# Tuning an Antibody Fv Against an Actinomycete Kinase, One Candidate at a Time

The target was a kinase from Actinomycetes, and the sequence may cover only one of its domains. The binder was an antibody Fv, with a heavy chain (HC) and a light chain (LC). Residues are numbered sequentially along each chain.

Target sequence: MPVGPRQRLHLTVGLPGVGKTTLARELERAGGALRLTPDEWMLPLFGVHWADFGGKRDVLEGRLIWVAHRVLRVGGSVILDFGCWSSEERWALRAIADLAGADFEMHYVTLPEDERRERAAARWREAPEETFEMTLDDHERFRTSFTPPTNDELHGCSPPPPPPPFDSWPAWASDRWPTLPRLDM

Starting Fv: VH: QVHLVQSGAEVKKPGASVKVSCKASGYISRLNVIHWVRQAPGQRLEWMGWITIKRPFTRYSQKFQDRVTITRDTSASTAYMELSSLRSEDTAVYYCALRPSSFFYPALDIWGQGTMVTVSS VL: DIVMTQSPDSLAVSLGERATINCKSSQNLFFYRFQDDGLAWYQQKPGQPPKLLFYWASYRASGVPDRFSGSGSGTDFTLTISSLQAEDVAVYYCHQSLSEPQTFGGGTKVEIK

This is the structural model for those sequences.
Amino acid sequence: MPVGPRQRLHLTVGLPGVGKTTLARELERAGGALRLTPDEWMLPLFGVHWADFGGKRDVLEGRLIWVAHRVLRVGGSVILDFGCWSSEERWALRAIADLAGADFEMHYVTLPEDERRERAAARWREAPEETFEMTLDDHERFRTSFTPPTNDELHGCSPPPPPPPFDSWPAWASDRWPTLPRLDM
Amino acid sequence: QVHLVQSGAEVKKPGASVKVSCKASGYISRLNVIHWVRQAPGQRLEWMGWITIKRPFTRYSQKFQDRVTITRDTSASTAYMELSSLRSEDTAVYYCALRPSSFFYPALDIWGQGTMVTVSS
Amino acid sequence: DIVMTQSPDSLAVSLGERATINCKSSQNLFFYRFQDDGLAWYQQKPGQPPKLLFYWASYRASGVPDRFSGSGSGTDFTLTISSLQAEDVAVYYCHQSLSEPQTFGGGTKVEIK
């Protein structure tokens, strides 16, 4: 069979409460890949979540992508447990895996909405010191902020061109994540 | 329901320091922060920094970082803002504020009543 | 620092008429992660702390009357009072939370003509 021990970028994708991080941990145990879950980094580094730290989540993610690319280039596998709610982010990360000569696998995790919302509510009830309450308005915001993967994304089609004015996905990624250098240079 | 109650008005001379307190009543999580914002008479609101009450994190506006110290007393659920080397331009109402605990709420909805600090000779 | 510029500085409007307040930021306030603009509007009456009206540019805070609306995106934002009431006399401020330091507009004073 063709597949040698090629390194792989795993990307977990889904809304809060779908079990994305549980899947990421399973992948880590099964394959020896380095799991990068930004949520686990934010509290020790900054002590708060996104709303009060002025874009520091994006700063962190840019560095984690840089580390992931370096690990891929030396033949290691990585798991990006980022959520990646936009198609552009997912296409950019696929292009970054290609640039490192690595395979790319997207793990799209979904649940029925009522089940997802109940799991998020249970997390709030169980750990109110460590989580934010997710209101009805918050859940509607999650749905409008999240672009489900398209069939092209799910079937591994060639990436479309990046949005203007960018000439490559690595260029787009460096704009999206300000601490990520241009990896195609 | 969180309420923020601040210490009373202060009159200070130039060169002195002032320490304003902000007590939170009601539930504060480890993720909540207390912001400090001031407003000189007739002027815009000006962000000074923030502190977590239940954790040891602070952030300062660069404009104030040499003269402001924001501290906390976790057991009293209280944040403090101390401004040193006071000048007449520091005459202002000083507010503490925080955002609600819901995830997508990036704005300051809960405000203390304000503390007037007057700096005059 | 992101500079927030409001216009006009003051506005006199007859009761029942429309009041329009503009806010312009020196940088795009689009918050990519959440696909929306990190802009809020506050109302401040004399001797009182600010009261939140809108966040994410157009999302109404609890208890804010329907005559208020927030709109705009990117660098240009608008707060509208469709039919001015006596209790709407106040100073209105826009606020960005996208980057540190968080900054406020200079305010727009709304009065009855």

## The site and the starting contacts

The modelled site combined three kinds of surface. One was greasy and aromatic, with target residues W50, F53, W85, F132 and F142. One was acidic, with D52, D58, E61, E89, E129 and E130. The third was a set of basic residues, K56, R57, R141 and R176.

The heavy chain covered the 128–134 loop. HC Y27 and HC R30 engaged target E129, and HC R30 also paired with E130. HC L31 lay against E130, T131 and F132, while HC F103 and HC F104 reached W50, W85 and F142. On the light chain, LC Y32 sat among S86, E89, W172 and R176, LC D36 paired with R141, and LC E100 paired with K56.

Both the structures and the effects on binding were computed by a prediction model; they are plausible estimates, not laboratory measurements.

Each candidate below carried two mutations and was compared with the template, meaning the best design so far. A candidate replaced the template only if it was predicted to bind better.

## HC L31F and HC R99Y

HC L31 touched target E130, T131 and F132 from CDR-H1. HC R99, in CDR-H3, lay against A51 and formed a salt bridge with D52. This candidate is predicted to be strongly deleterious, so the template stayed unchanged. F31 kept the old contacts and added L43 and H49, but Y99 touched only F53. A likely reason is that neutral tyrosine could not replace arginine's charge pairing with D52, though the two mutations were not separated.

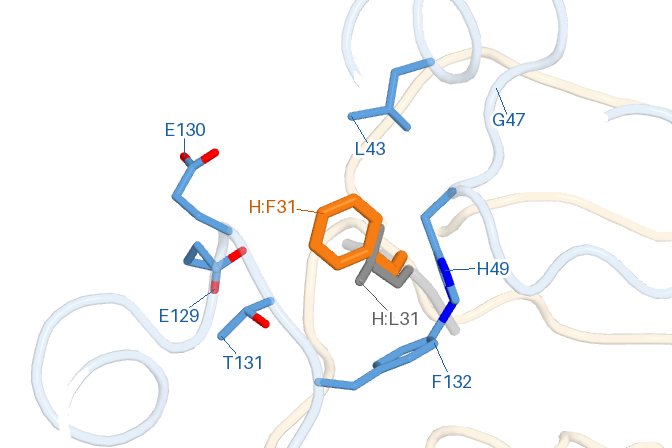
HC L31F near target residues L43, H49, E130, T131 and F132, with the old side chain in gray, the new one in orange and the target in blue. These views use one predicted model apiece and draw its polar contacts as dashes; the text counts only contacts that most of the models share.

## LC F31Y and LC Q35L

Both positions are in CDR-L1. LC F31 rested on target W50, while LC Q35 had no steady partner. The pair is predicted to diminish binding, and the template was kept. Y31 left W50 for slight contact with G55, R57 and D58, and L35 only grazed S86 and S145. Nearby, LC Y32 lost its hydrogen bond to S86. The loss of aromatic contact with W50 may have contributed.

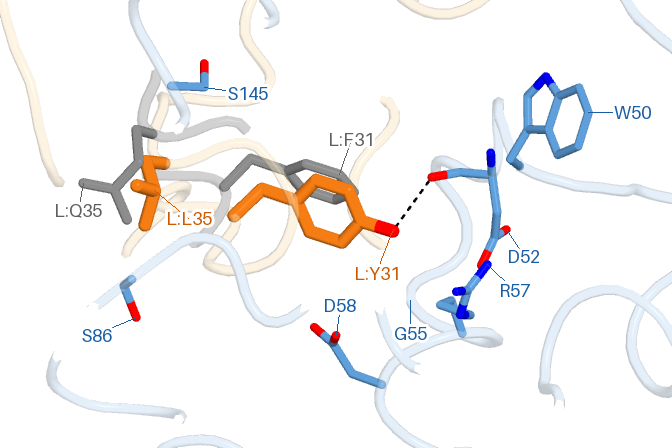
LC F31Y and LC Q35L, shown with target residues W50, G55, R57, D58, S86 and S145.

## HC L31I and LC D36K

HC L31 again started against E130, T131 and F132. LC D36 formed a salt bridge with target R141. The predicted effect is strongly negative, and the template did not change. The whole modelled pose shifted: I31 made only slight contacts, K36 formed a hydrogen bond with S145, and HC R30 lost its links to E129 and E130. Putting a positive lysine where an acid had faced R141 probably hurt, but the shift prevents a clean assignment.

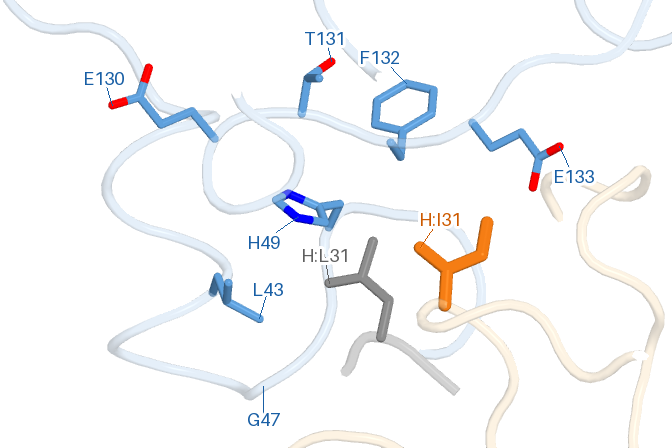
HC L31I beside target residues H49, T131, F132 and E133.

## HC Y27S and LC Y32D

HC Y27 formed hydrogen bonds with E129 and with the backbone of P128. LC Y32 bonded to S86 and lay against S86, E89, W172 and R176. This candidate is expected to be a far weaker binder, leaving the template in place. The model gave neither new residue a reliable position. Both changes removed an aromatic ring, and D32 also placed a negative charge near E89, a plausible source of repulsion.

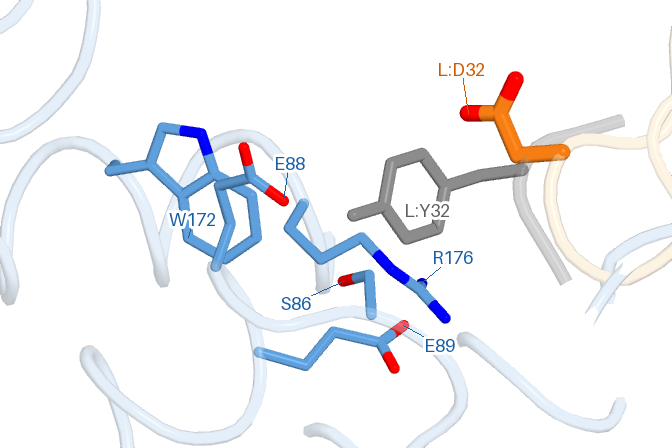
LC Y32D in its pocket of target residues S86, E88, E89, W172 and R176.

## LC F34Y and LC E100Y

LC F34 sat against target W50 and W85, and LC E100 formed a salt bridge with K56. Together the mutations are predicted to be highly deleterious, so neither was carried forward. Neither tyrosine could be placed with confidence. E100Y removed the negative charge that had paired with K56, which is one likely cost; the part played by F34Y remains unclear.

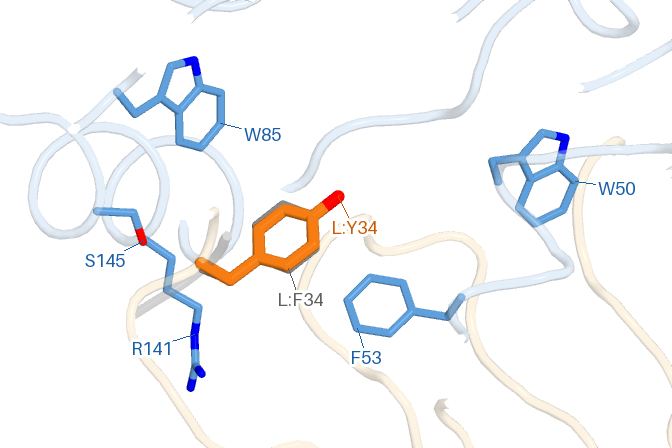
LC F34Y near target residues W50, W85, R141 and S145.

## LC Y59S and LC L98R

LC Y59, in CDR-L2, lay against target R141 and formed a hydrogen bond with it. LC L98, in CDR-L3, made slight contact with G54 and G55. This candidate is predicted to boost binding, and both mutations entered the template. The smaller S59 kept the hydrogen bond to R141. R98 formed a salt bridge with D58 and a backbone hydrogen bond with G55. The new pairing of opposite charges is the most visible gain, though the two mutations were not tested apart.

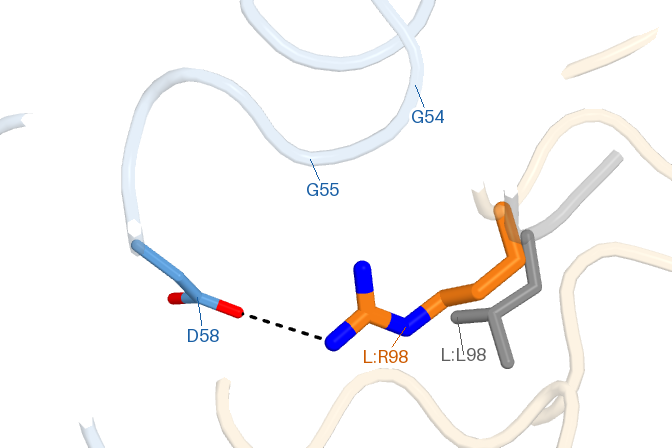
LC L98R beside target residues G54, G55 and D58.

## HC L31P and LC S97G

HC L31 still held E130, T131 and F132, while LC S97 made light contact with A51 and G54. The combined change is predicted to be neutral, and the template stayed. P31 touched H49 and F132, and G97 kept a faint contact with G54. HC Y27 and HC R30 lost contacts with E129, yet the prediction hardly moved. Keeping a nonpolar contact with F132 may have helped offset those losses.

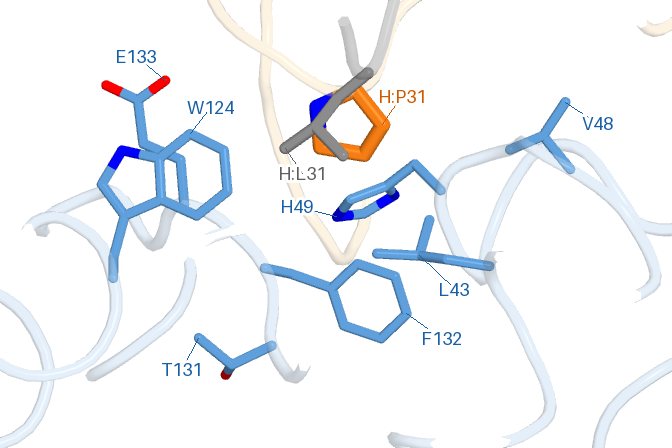
HC L31P near target residues H49, T131, F132 and E133.

## HC F103L and LC S97H

HC F103, in CDR-H3, sat against target F132, M134 and F142. LC S97 had only light contacts with A51 and G54. Little change in binding is expected, so the template was retained. L103 kept F132 and F142 and touched W50, while H97 grazed G54. Leucine is also greasy, which may explain why it was tolerated. LC R98 lost its salt bridge with D58 in this model, so that link does not appear decisive on its own.

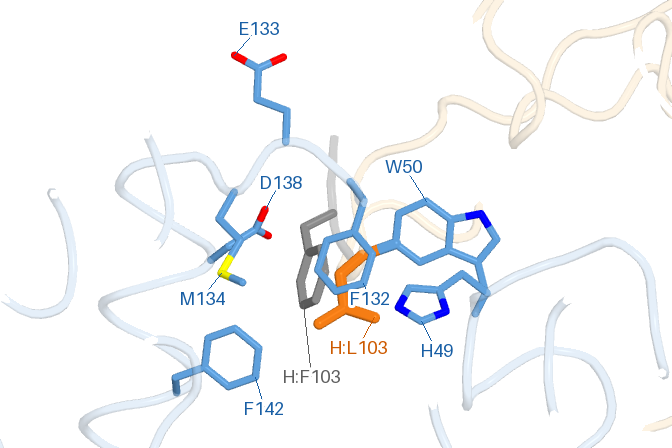
HC F103L among target residues W50, F132, M134 and F142.

## HC I28F and LC Y32E

HC I28 only brushed target E129. LC Y32 now formed hydrogen bonds with S86 and E88 and lay against S86, E89, W172 and R176. The candidate is predicted to be much worse, and the template was left alone. F28 had no steady contact, and E32 kept only R176. A negative side chain near E88 and E89 is a poor electrostatic match, which probably outweighed its attraction to R176.

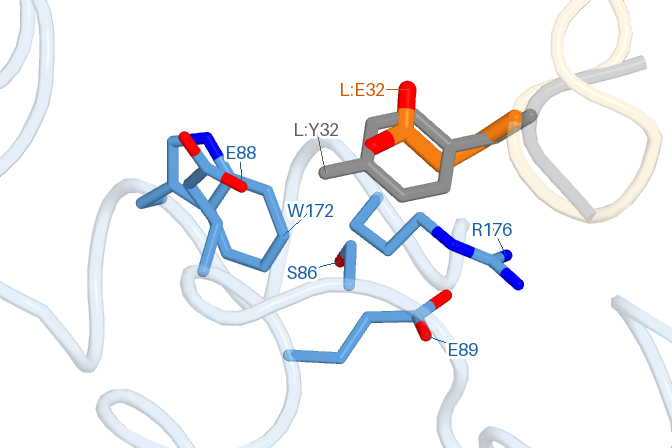
LC Y32E near target residues S86, E88, E89, W172 and R176.

## HC L31T and LC Y32Q

Here HC L31 began against E130, T131 and F132, and LC Y32 began with the same ring contacts and hydrogen bonds as before. The predicted effect is negative, and the template held. T31 kept only F132, and Q32 kept only R176. Glutamine has no charge to repel the nearby acids, so the loss of the aromatic ring is a reasonable suspect, although HC Y27 and HC R30 also lost contacts.

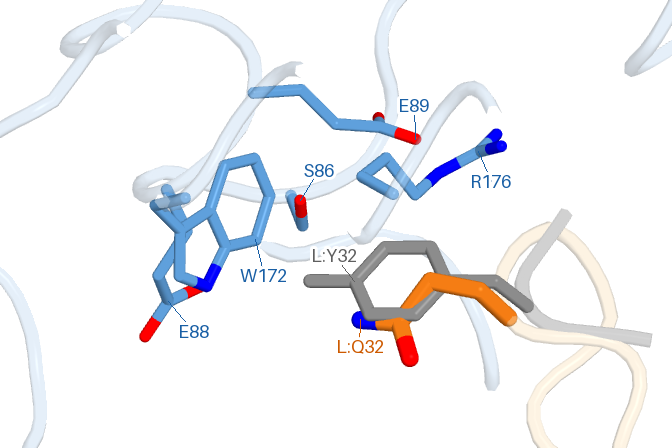
LC Y32Q with target residues S86, E88, E89, W172 and R176.

## HC Y105T and LC S59Y

HC Y105 had no steady target contact, and LC S59 formed a hydrogen bond with R141. Y59 restored the residue found in the starting Fv. The pair is predicted to be neutral, and S59 remained in the template. T105 also stayed clear of the target, while Y59 lay against R141 without the hydrogen bond. One form of contact with R141 may simply have replaced the other.

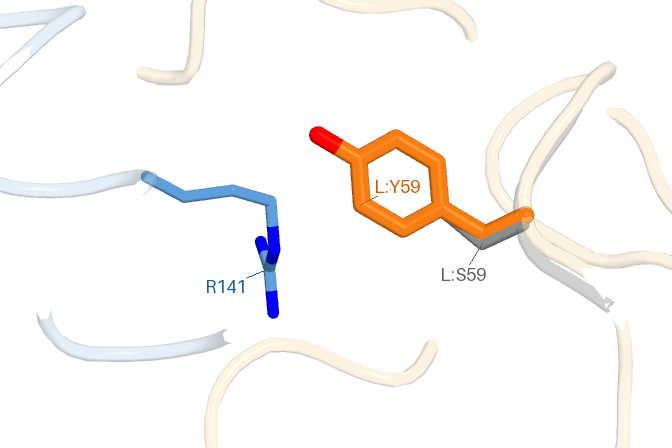
LC S59Y beside target residue R141.

## LC F31I and LC S99N

In this template LC F31 barely reached target G55, and LC S99 barely reached G54. The model predicts no meaningful change, so neither mutation was kept. I31 moved to a slight contact with F53, and N99 stayed near G54. LC R98 again lost its salt bridge with D58, and LC Y32 lost its hydrogen bond to E88. The contacts do not explain why those losses carried so little predicted cost.

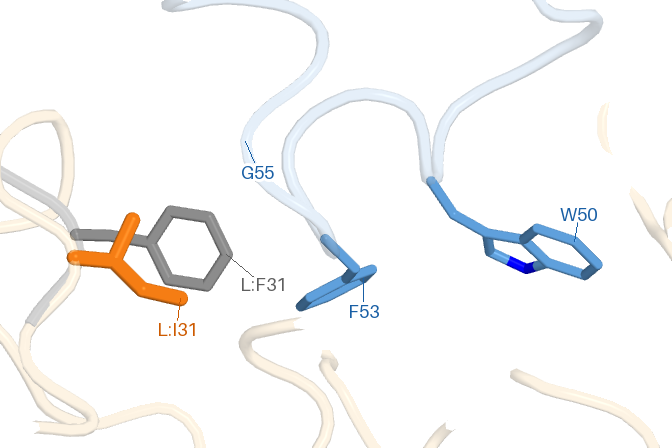
LC F31I near target residues W50, F53 and G55.

## HC S101Y and LC S97H

HC S101 made faint contact with target F132 and E133, and LC S97 did the same with A51 and G54. Binding is predicted to be essentially unchanged, and the template stayed as it was. Y101 kept the same faint contacts despite its larger ring, while H97 grazed F53 and G54. With so little gained at either position, a flat result is unsurprising.

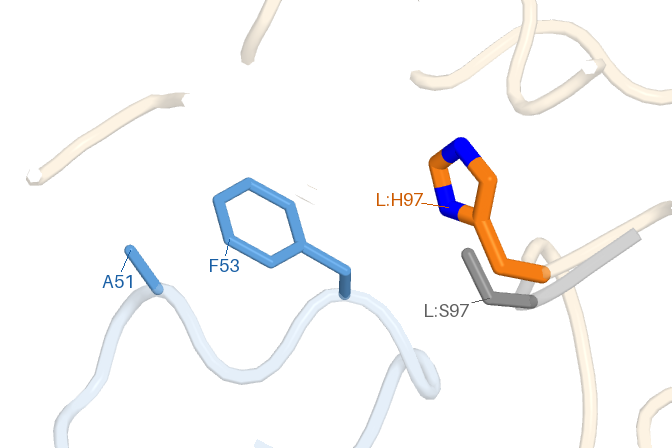
LC S97H near target residues A51 and F53.

## LC Y32F and LC Q35K

LC Y32 still lay against S86, E89, W172 and R176, with hydrogen bonds to S86 and E88. LC Q35 made slight contact with S145. This candidate is predicted to be beneficial, and both mutations joined the template. F32 kept all four surface contacts without the hydrogen bonds, and K35 settled more firmly against S145. The ring therefore seems to matter more at position 32 than the hydroxyl, though K35 may have supplied some or all of the gain.

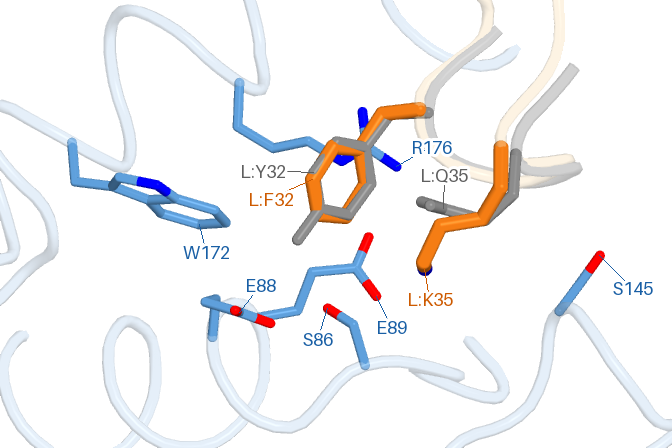
LC Y32F and LC Q35K, with target residues S86, E88, E89, S145, W172 and R176.

## HC R30A and HC L31N

HC R30 lay against E129, bonded to it through its backbone and formed a salt bridge with E130. HC L31 now touched H49, T131 and F132. Together the changes are predicted to be neutral, and the template was unchanged. A30 kept contact with E129 but lost the salt bridge. N31 kept F132 and gained a hydrogen bond to the backbone of T131. New hydrogen bonds, including one from HC R55 to the backbone of E129, may have balanced the lost charge pair.

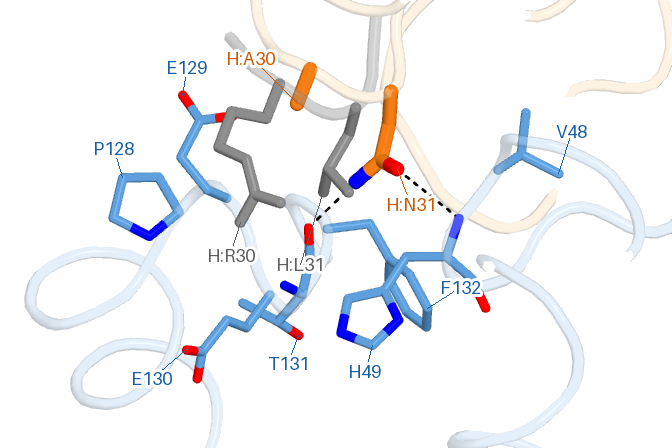
HC R30A and HC L31N near target residues H49, E129, E130, T131 and F132.

## HC L31N and LC S97K

HC L31 again started on H49, T131 and F132. LC S97 lay against F53 and shared a backbone hydrogen bond with G54. The expected effect is close to zero, so the template carried on. N31 repeated its hydrogen bond to the backbone of T131, and K97 exchanged its old contacts for a salt bridge with D52. Polar gains may have offset the lost nonpolar contact.

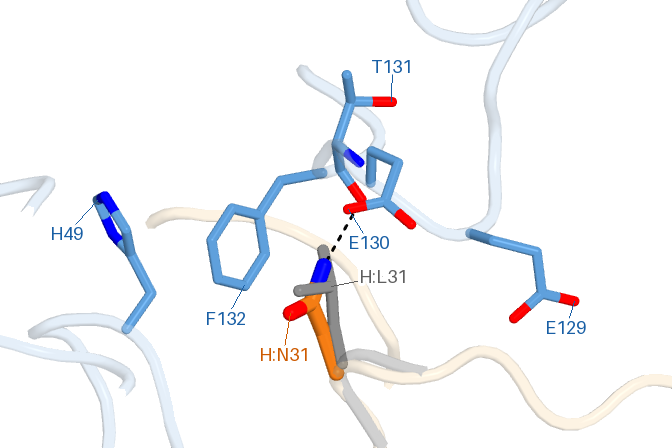
HC L31N beside target residues H49, T131 and F132.

## HC S29R and LC S97T

HC S29 made slight contact with target P128 and E129, while LC S97 held F53 and G54. This candidate is predicted to bind about as well as the template, which was not replaced. R29 lay against W124, but T97 kept only a faint contact with G54. The gain on one chain may have balanced the loss on the other.

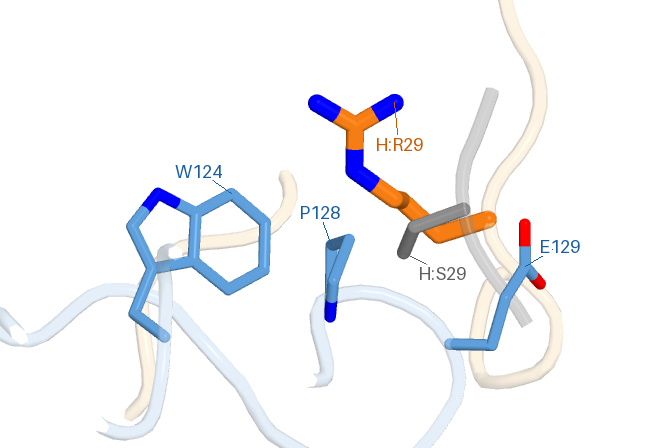
HC S29R near target residues W124, P128 and E129.

## The final design

The best design overall was the template carrying LC Y59S, LC L98R, LC Y32F and LC Q35K. It is predicted to bind better than the starting Fv, and its modelled interface is confident.

Final Fv: VH: QVHLVQSGAEVKKPGASVKVSCKASGYISRLNVIHWVRQAPGQRLEWMGWITIKRPFTRYSQKFQDRVTITRDTSASTAYMELSSLRSEDTAVYYCALRPSSFFYPALDIWGQGTMVTVSS VL: DIVMTQSPDSLAVSLGERATINCKSSQNLFFFRFKDDGLAWYQQKPGQPPKLLFYWASSRASGVPDRFSGSGSGTDFTLTISSLQAEDVAVYYCHQSRSEPQTFGGGTKVEIK

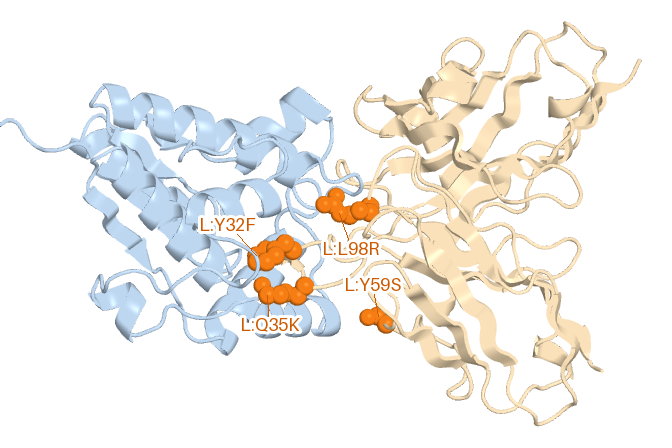
The whole final complex, with the target in pale blue, the binder in pale orange and the side chains that differ from the start as orange spheres.

## What this target wants from a binder

The predictions favor an aromatic side chain at LC 32, among target S86, E89, W172 and R176. Tyrosine and phenylalanine both served there, whereas candidates with aspartate, glutamate or glutamine were all predicted to be worse. Each had a partner mutation, but the pattern is consistent, and acids look especially unsuitable beside E88 and E89.

Charge matching is the second theme. LC D36 facing R141, LC E100 facing K56 and HC R99 near D52 in the starting model were each replaced only in candidates predicted to be much worse. It seems prudent to keep them, though none was tested alone. LC R98 near D58 came with a predicted gain, yet its salt bridge vanished in two neutral candidates, so its value is less certain.

The greasy center favors nonpolar side chains at HC 103, where leucine was tolerated in place of phenylalanine, and at LC 34, where the only alternative tested was tyrosine, in a poor pair. At LC 35, lysine appeared in a favorable pair and leucine in an unfavorable one.

Other positions looked forgiving. HC 31 accepted proline and asparagine in neutral candidates; its phenylalanine, isoleucine and threonine versions did worse, but always beside another disruptive change. LC 97 accepted glycine, histidine, lysine and threonine without clear gain, and LC 59 worked with serine or tyrosine. The predictions therefore favor protecting the LC 32 ring and the matched charges first, and avoiding acids near E88 and E89 or a positive charge at LC 36 facing R141.